# Shaping a minibinder against a Streptomyces DUF4333 protein

The target is a DUF4333 domain-containing protein from Streptomyces sp. TRM68367, and the sequence used may cover just one domain of it.

Target sequence: MAAVAGVITYVLAGKDLQHTTLDRLGLKVKVDGHPAVDRTILEARIEGWYNPLPWIGRKIHDVSCPAHLKAVVGTEEMCTARTDDGRVSIPVRVVRIEGDPTKVKVFWKFER

The site combines a helical face, running from T40 to W49, with a strand around T20 and loops around L25 and D62. The binder has 93 residues and meets this surface with its third and fourth helices.

Starting binder: SSESKMKYYLDIIEKYAGDKDEELKELIKELKEYLKEPDSDEKRVFAESLSKFEDAVEALLEADEEEYEEIIDVLKHLARKALRKIKKIKKKQ

Backbone model:
């Protein structure tokens, strides 16, 4: 039981690393001529994976990201969310980009 | 007509994703209750939300297995935002 709980914790904690295929969702956007991850996707995935178990992250709601995340390695922005104890900042950045020009996959990460 | 289109998309979400996520199922059910006899403010919220719901449903219908989870999260987020707007308006009345 303990070994299984440890593996589950490791896997779910790793969901702070996300990947998004830019031309799949109808929420396609561009920033400075570059493809970008739509801020709605950022908000939705952070809401979904910030607190997957009680000991990973903490309970949040109303995630708000100020901009679309430009698909360039190193791009970063500061999202915010609300908790029972006030607002928290959630840094987000692009880690890696893969795929061909017609189906770009962006690996991005948020920090708990 | 925006209300009719919104109901159409909510029905699709319920059919194709409703048994995949219990929270989404409940959010969609709650939105559909407001659509039965919407007042003018609720109609405005639905009209404002419609294009994003349409885009997300299109993605849902075209999604492969890897993409499905992300689209479910987007649908939940959109539903939460719409409900939050409606409830905020009701609080001020």
């Amino acid at each position: 039981m303990a070994a299984v709980a440890g593996v589950i914790t490791y896997v779910l904690a790793g969901k702070d690393l996300q990947h998004t295929t830019l031309d799949r969702l109808g929420l396609k956007v561009k920033v400075d001529g570059h493809p970008a991850v739509d801020r709605t996707i950022l908000e939705a995935r952070i809401e979904g994976w910030y607190n997957p178990l009680p000991w990973i992250g903490r309970k949040i709601h109303d995630v708000s990201c100020p901009a679309h995340l430009k698909a360039v390695v190193g791009t970063e922005e500061m999202c915010t969310a609300r908790t029972d104890d006030g607002r928290v900042s959630i840094p987000v950045r692009v880690v890696r980009i893969e795929g061909d020009p017609t189906k770009v996959k962006v690996f991005w990460k948020f920090e708990r | 007509s925006s209300e009719s289109k919104m109901k159409y998309y909510l029905d699709i979400i319920e059919k194709y994703a409703g048994d995949k996520d219990e929270e989404l199922k409940e959010l969609i059910k709650e939105l559909k209750e407001y659509l039965k006899e919407p007042d003018s403010d609720e109609k405005r919220v639905f009209a404002e939300s419609l294009s994003k719901f349409e885009d997300a449903v299109e993605a849902l219908l075209e999604a492969d297995e890897e993409e499905y989870e992300e689209i479910i999260d987007v649908l939940k987020h959109l539903a939460r935002k719409a409900l939050r707007k409606i409830k905020k308006i009701k609080k001020k009345q």

Every structure and binding outcome here comes from prediction, and nothing has been measured. Each variant is built on the current lead, initially the starting binder, and compared with it. All changes are to binder residues.

## Variant 1

Q: What does D55N+E67D+K88R do, with one change in helix 3 and two in helix 4?

A: It is predicted to bind about as tightly, so the current lead stays. N55 gives up packing on target L27, while the shorter D67 keeps its salt bridge to target R24 but no longer packs there. R88 reaches target D62, and binder D64 pairs with target R24. Gains and losses may cancel.

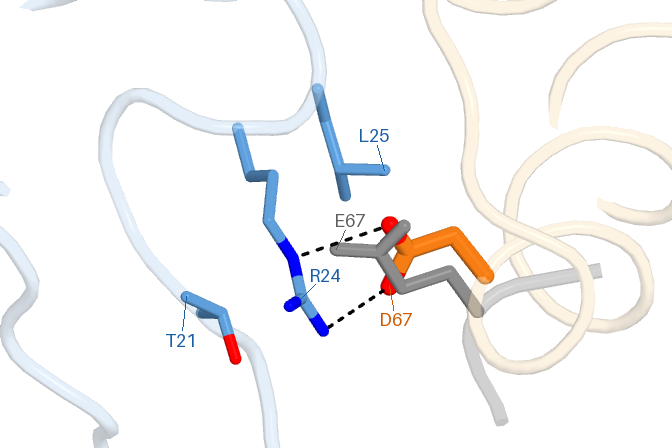
E67D near target T21, R24 and L25, with the old side chain gray, the new one orange and target residues blue. In every panel, a dashed line is a polar contact in that particular model; only those that persist from model to model count as bonds in the text.

## Variant 2

Q: How does K52S+E62G+E69I fare, again across helices 3 and 4?

A: It is predicted to bind much more weakly, with no reliable placement on the target. Binder K52 and E62 only graze the site, but E69 pairs with target R45 and packs on target W49. Isoleucine cannot supply that charge, and glycine may also loosen helix 3.

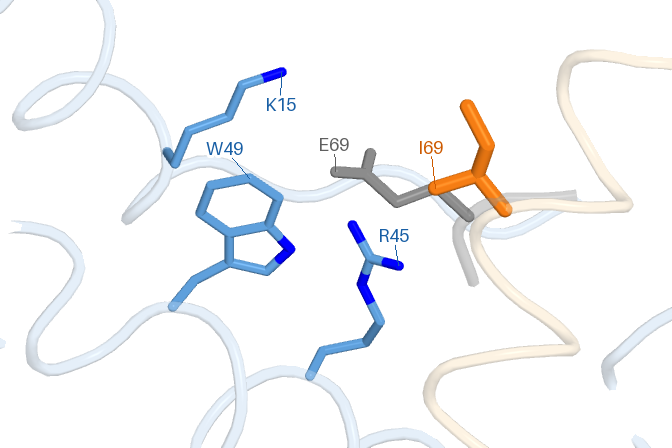
E69I with target K15, R45 and W49.

## Variant 3

Q: What follows from A59R+D73A+R84H?

A: Much weaker binding is predicted, and the pose becomes uncertain. Binder D73 and R84 form salt bridges with target R45 and D62, which alanine and a mostly neutral histidine are unlikely to replace. Arginine is also a bulky substitute for A59 against target L25. Any of these could contribute.

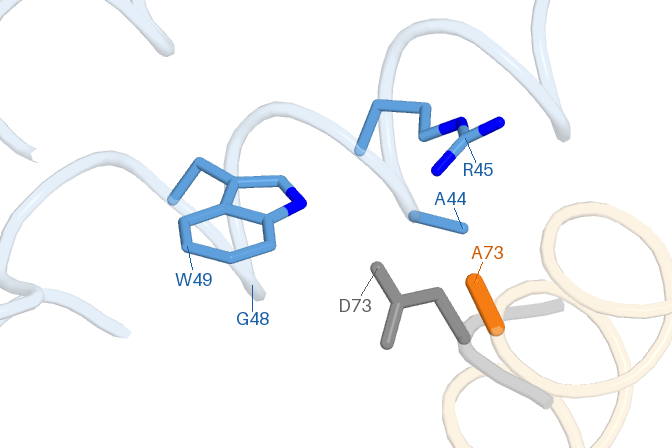
D73A with target A44, R45, G48 and W49.

## Variant 4

Q: What if helix 3 becomes more positive through K52R+A59K+E62K?

A: The variant is predicted to bind more weakly. R52 hydrogen-bonds to target T40 but lies close to target R39, where repulsion may outweigh the gain. K59 still packs on target L25, and K62 makes no lasting contact.

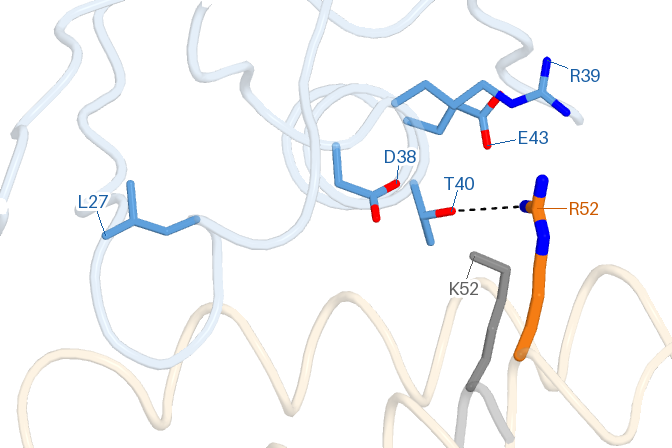
K52R with target D38, R39, T40 and E43.

## Variant 5

Q: What does E69Q do on its own in helix 4?

A: This design is predicted to bind more weakly. Glutamine is about the size of glutamate but uncharged: the salt bridge to target R45 fades to a glancing contact, and packing on target W49 disappears. Since the change stands alone, it suggests that the negative charge is useful in this pose.

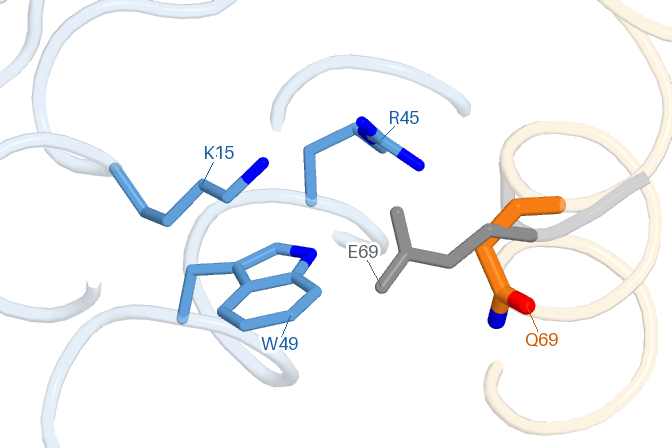
E69Q with target K15, R45 and W49.

## Variant 6

Q: How does helix 4 take V74N+K88R?

A: The pair is predicted to bind much more weakly, and no dependable pose emerges. Binder V74 packs on target I41 and A44, where a polar amide could lack hydrogen-bond partners. K88R is tolerated in variant 1, making V74N the likelier cause in this setting.

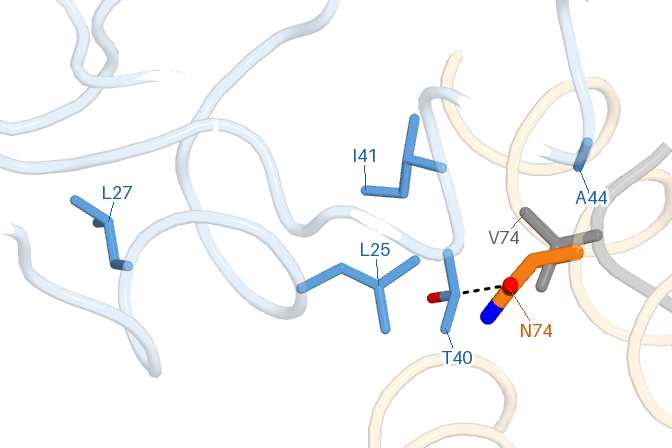
V74N with target L25, L27, T40, I41 and A44.

## Variant 7

Q: What comes of K52V+E67D+H77F?

A: It is predicted to bind more tightly and becomes the current lead. F77 gives up histidine's hydrogen bonds to target E43 and E47, but keeps packing on both and on target A44, and adds target T40. A nonpolar ring may suit this helical surface better.

V52 has no stable contact, and D67 loses the salt bridge to target R24. Elsewhere, binder E66 pairs with target K103 and binder R84 with target E47, while binder D73 stops packing on target A44. No single change can claim the gain.

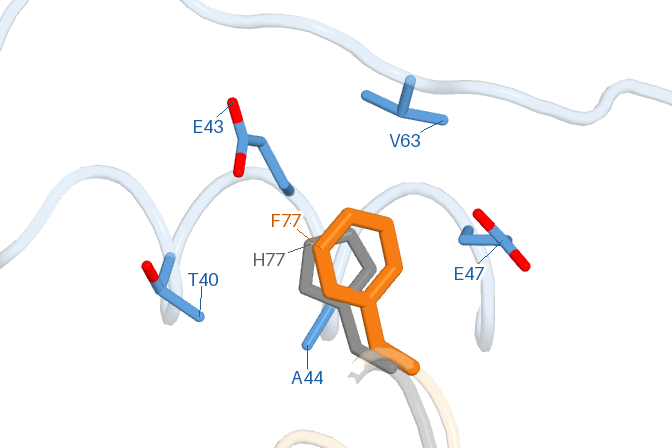
H77F with target T40, E43, A44 and E47.

## Variant 8

Q: What is the effect of E66W+F77R in helix 4?

A: The design is predicted to bind much more weakly and has no trustworthy pose. Tryptophan removes the charge that pairs with target K103. Arginine might seem a match for target E43 and E47, but it sacrifices the ring packed against them and against target T40 and A44.

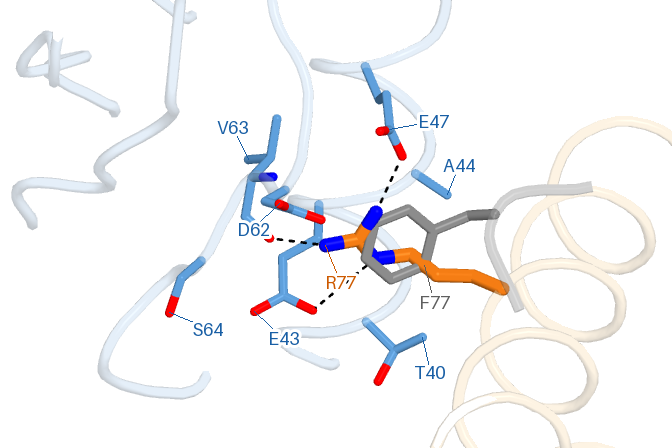
F77R with target T40, E43, A44, E47 and D62.

## Variant 9

Q: What about K81F+K88R, farther along helix 4?

A: Binding is predicted to be much weaker, with the binder's position unresolved. Neither lysine has a persistent target contact in the current lead, so lost contacts do not explain the result.

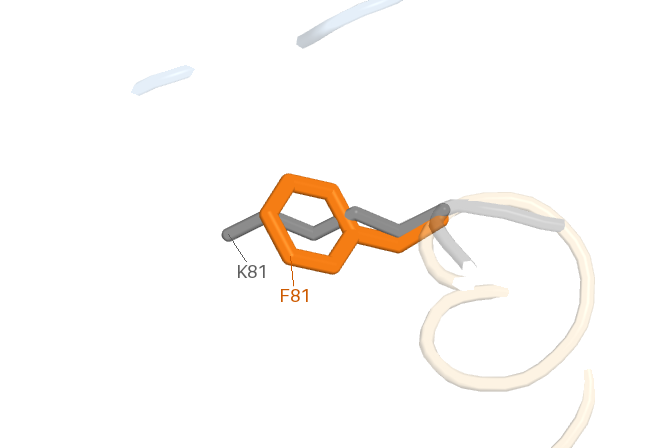
K81F laid onto the earlier design's pose, with no target residue close enough to draw.

## Variant 10

Q: Where does A56V+E62K+K88R take the design?

A: Tighter binding is predicted, and all three changes pass into the current lead. R88 forms a salt bridge with target D62, plausibly helped by arginine's reach, and binder E69 gains one with target K15. V56 and K62 make no consistent target contact. The D62 bridge also appears in variant 1 without a net benefit, so it may be only part of the explanation.

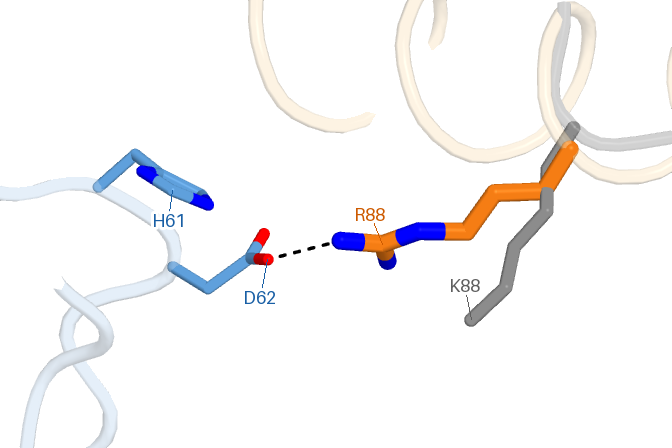
K88R with target H61 and D62.

## Variant 11

Q: How does E66R+E70D+D73N alter things in helix 4?

A: It is predicted to bind much more weakly, without a convincing pose. Binder E70 hydrogen-bonds to target T20 and packs on target T20, I41 and R45, and aspartate may be too short for that. N73 lacks the charge that pairs D73 with target R45. R66 puts a positive charge near target R24, another possible cost.

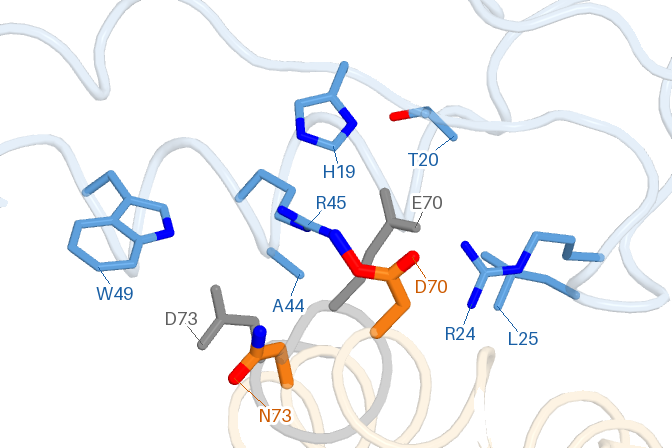
E70D and D73N with target T20, R24, A44, R45 and W49.

## Variant 12

Q: What happens with the chemically modest pair D73N+F77Y?

A: The variant is predicted to bind much more weakly, and its placement is unreliable. Position 73 again loses the charge facing target R45. Tyrosine keeps the ring at 77 but adds a hydroxyl that may fit poorly against the target helix. The two effects cannot be separated.

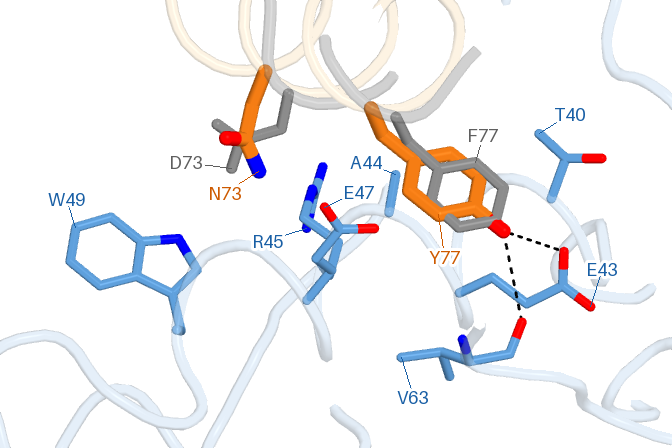
F77Y and D73N with target E43, A44, R45, E47 and W49.

## Variant 13

Q: What does K81F do alone?

A: It is predicted to bind much more weakly, leaving no well-defined pose. This change is therefore enough to upset the current lead. K81 has no regular target partner here, and the contacts do not reveal why replacing it costs so much.

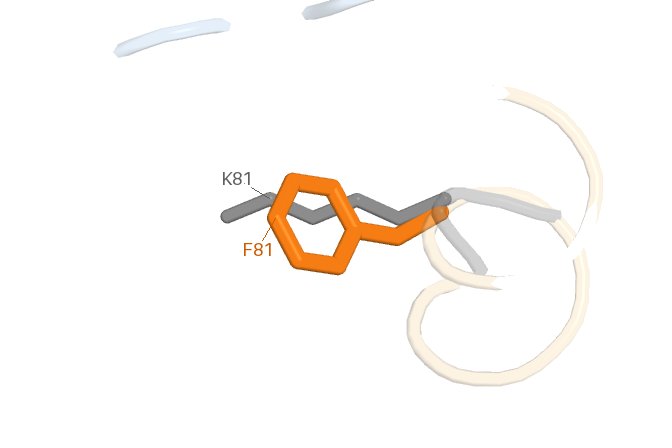
K81F overlaid on the earlier design's pose, where no target residue is near enough to show.

## Variant 14

Q: How does E66Q+R84H+R88Y perform in helix 4?

A: Much weaker binding is predicted, with no secure pose. Binder E66 only brushes target R24, but R84 pairs with target E47 and D62, and R88 also pairs with target D62. Removing both arginines probably leaves this acidic patch without its partners.

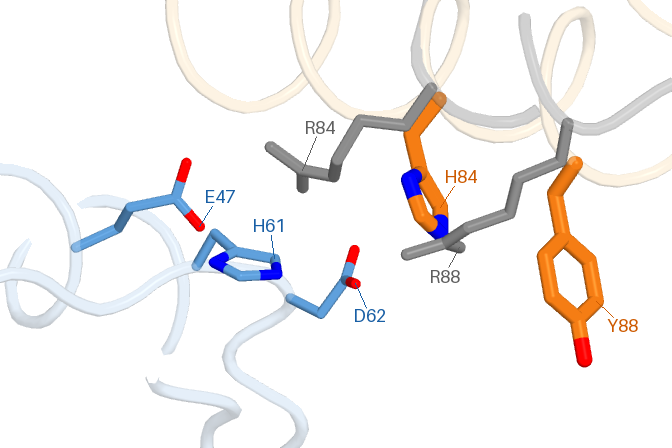
R84H and R88Y laid onto the earlier design's pose, with target E47, H61 and D62.

## Variant 15

Q: What results from E70N+I71E+F77W?

A: This combination is predicted to bind much more weakly and cannot be placed reliably. Asparagine shortens and neutralizes the side chain that reaches target T20. Glutamate puts a charge where I71 packs on target L25, and tryptophan may be too large for the spot F77 occupies. Each is a plausible cause.

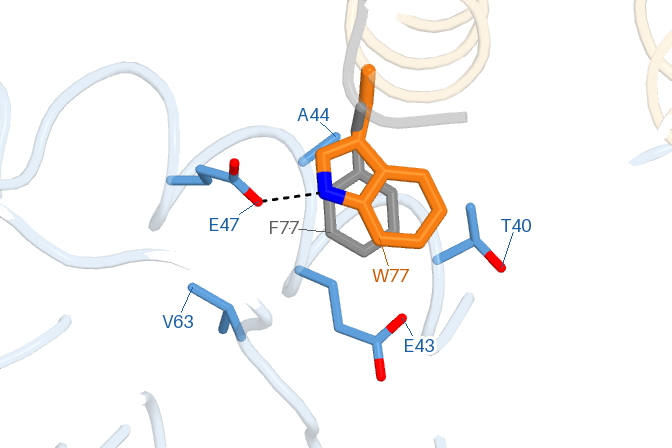
F77W with target T40, E43, A44 and E47.

## Variant 16

Q: What if a helix 2 change joins two in helix 4, as E22K+V74N+K81F?

A: The design is predicted to bind much more weakly, with its pose in doubt. Binder E22 has no lasting target contact, while V74 provides nonpolar packing on target I41 and A44. K81F alone has a similar outcome on this lead, so the result says little about the other two changes.

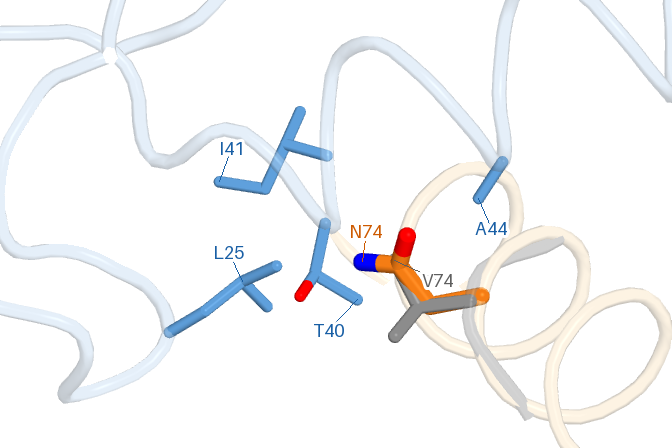
V74N laid onto the earlier design's pose, with target L25, T40, I41 and A44.

## Variant 17

Q: How does D55N+V74N fare, one change each in helices 3 and 4?

A: It is predicted to bind more tightly and takes over as the current lead. The binder shifts on the target. N74 still packs on target I41 and now hydrogen-bonds to target R45, giving its amide a partner. N55 leaves target L27 and only skims target L25 and G26.

Binder V52 now packs on target T40 and I41, and binder E58 pairs with target K28. Binder D67 stops packing on target R24, and binder E69 loses its bridge to target K15 and its packing on target R45. Both changes have appeared before without a gain, so the benefit may depend on their combination and the new pose.

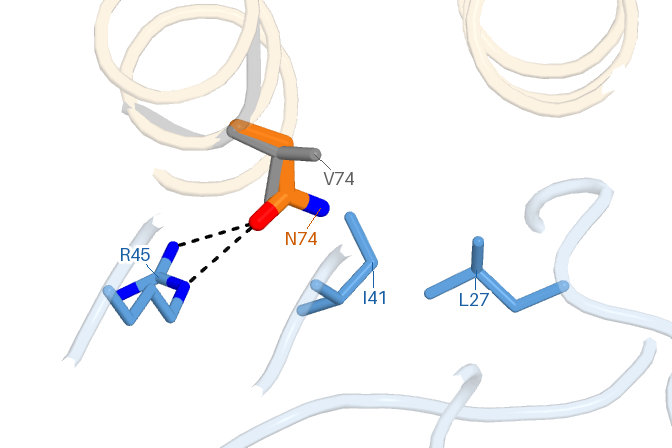
V74N with target L27, I41 and R45, the old binder laid onto the new pose.

## Variant 18

Q: What does V52K+D67E+R88E do, restoring two starting residues and reversing a charge?

A: It is predicted to bind much more weakly, and no clear pose remains. Lysine replaces the compact valine now resting on target T40 and I41. E67 keeps its charge but may alter the geometry of the bridge to target K103. E88 removes the arginine that now packs on and hydrogen-bonds to target H61, and could be repelled by neighboring target D62.

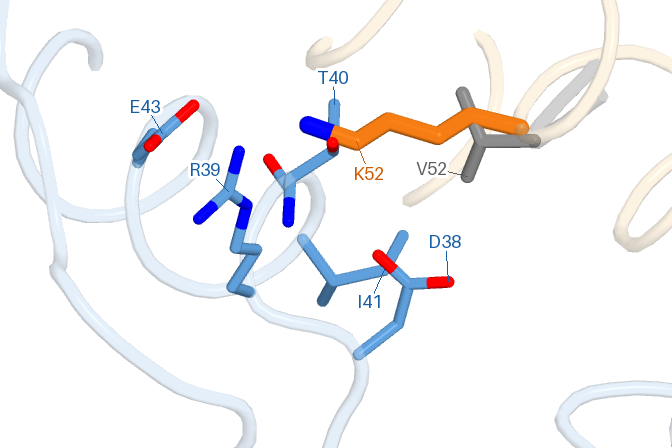
V52K laid onto the earlier design's pose, with target D38, R39, T40 and I41.

## Variant 19

Q: What does K81F alone do on this lead?

A: The variant is predicted to bind more tightly, and the change is kept. In the shifted pose, K81 already lies on target E43, A44 and E47, forming salt bridges with both glutamates. F81 gives up the bridges, keeps the packing and extends it to target T40. Binder D73 gains a salt bridge with target R45, and binder R84 with target E47.

The contrast with variant 13 probably reflects location: the ring now has a target surface to cover, the same one F77 occupies before the shift.

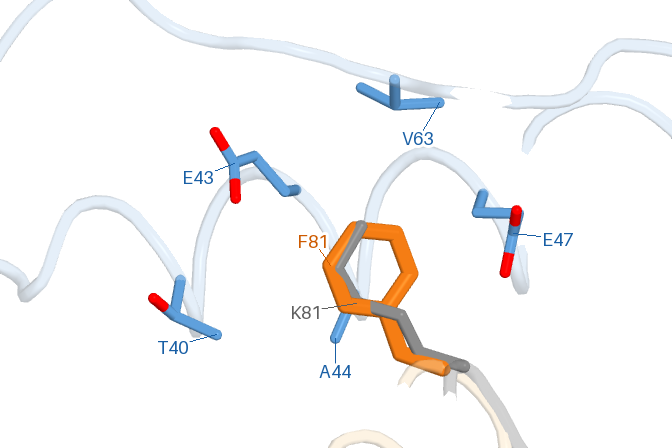
K81F with target T40, E43, A44 and E47.

## What this target wants

Variant 19 is the best design overall. It carries K52V+D55N+A56V+E62K+E67D+V74N+H77F+K81F+K88R and is predicted to bind much more tightly than the starting binder, with a confidently modelled interface.

Final binder: SSESKMKYYLDIIEKYAGDKDEELKELIKELKEYLKEPDSDEKRVFAESLSVFENVVEALLKADEEDYEEIIDNLKFLARFALRKIKRIKKKQ

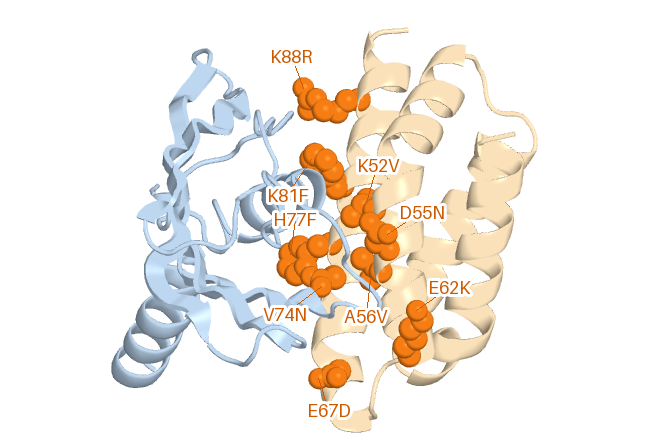
The final complex, with the target pale blue, the binder pale orange and side chains that differ from the start as orange spheres.

The predictions favor nonpolar cover along the target helix. Binder F81 lies on target T40, E43, A44 and E47, and binder F77 on target A44, R45, G48 and W49. Binder V52 and L78 add aliphatic packing on target T40 and I41.

Around this core, they favor matched polar partners. Target R45 takes a salt bridge from binder D73 and a hydrogen bond from binder N74. Binder E66 and D67 offer acids to target K103, while the longer acid at binder 70 packs on target T20 and hydrogen-bonds to target T21. Binder K62 hydrogen-bonds to the backbone of target L25. At the far end, binder R84 pairs with target E47, and binder R88 rests on target H61.

The predictions argue against shortening binder E70, neutralizing D73, removing those arginines, placing a positive side chain at 52, or replacing F77 with arginine, tyrosine or tryptophan, although all these warnings come from combined changes. Charge at binder 69 helps in the starting pose but has no steady partner in the final one. Likewise, N74 and F81 are favored only in the shifted pose, so judge each side chain by the target surface it actually faces.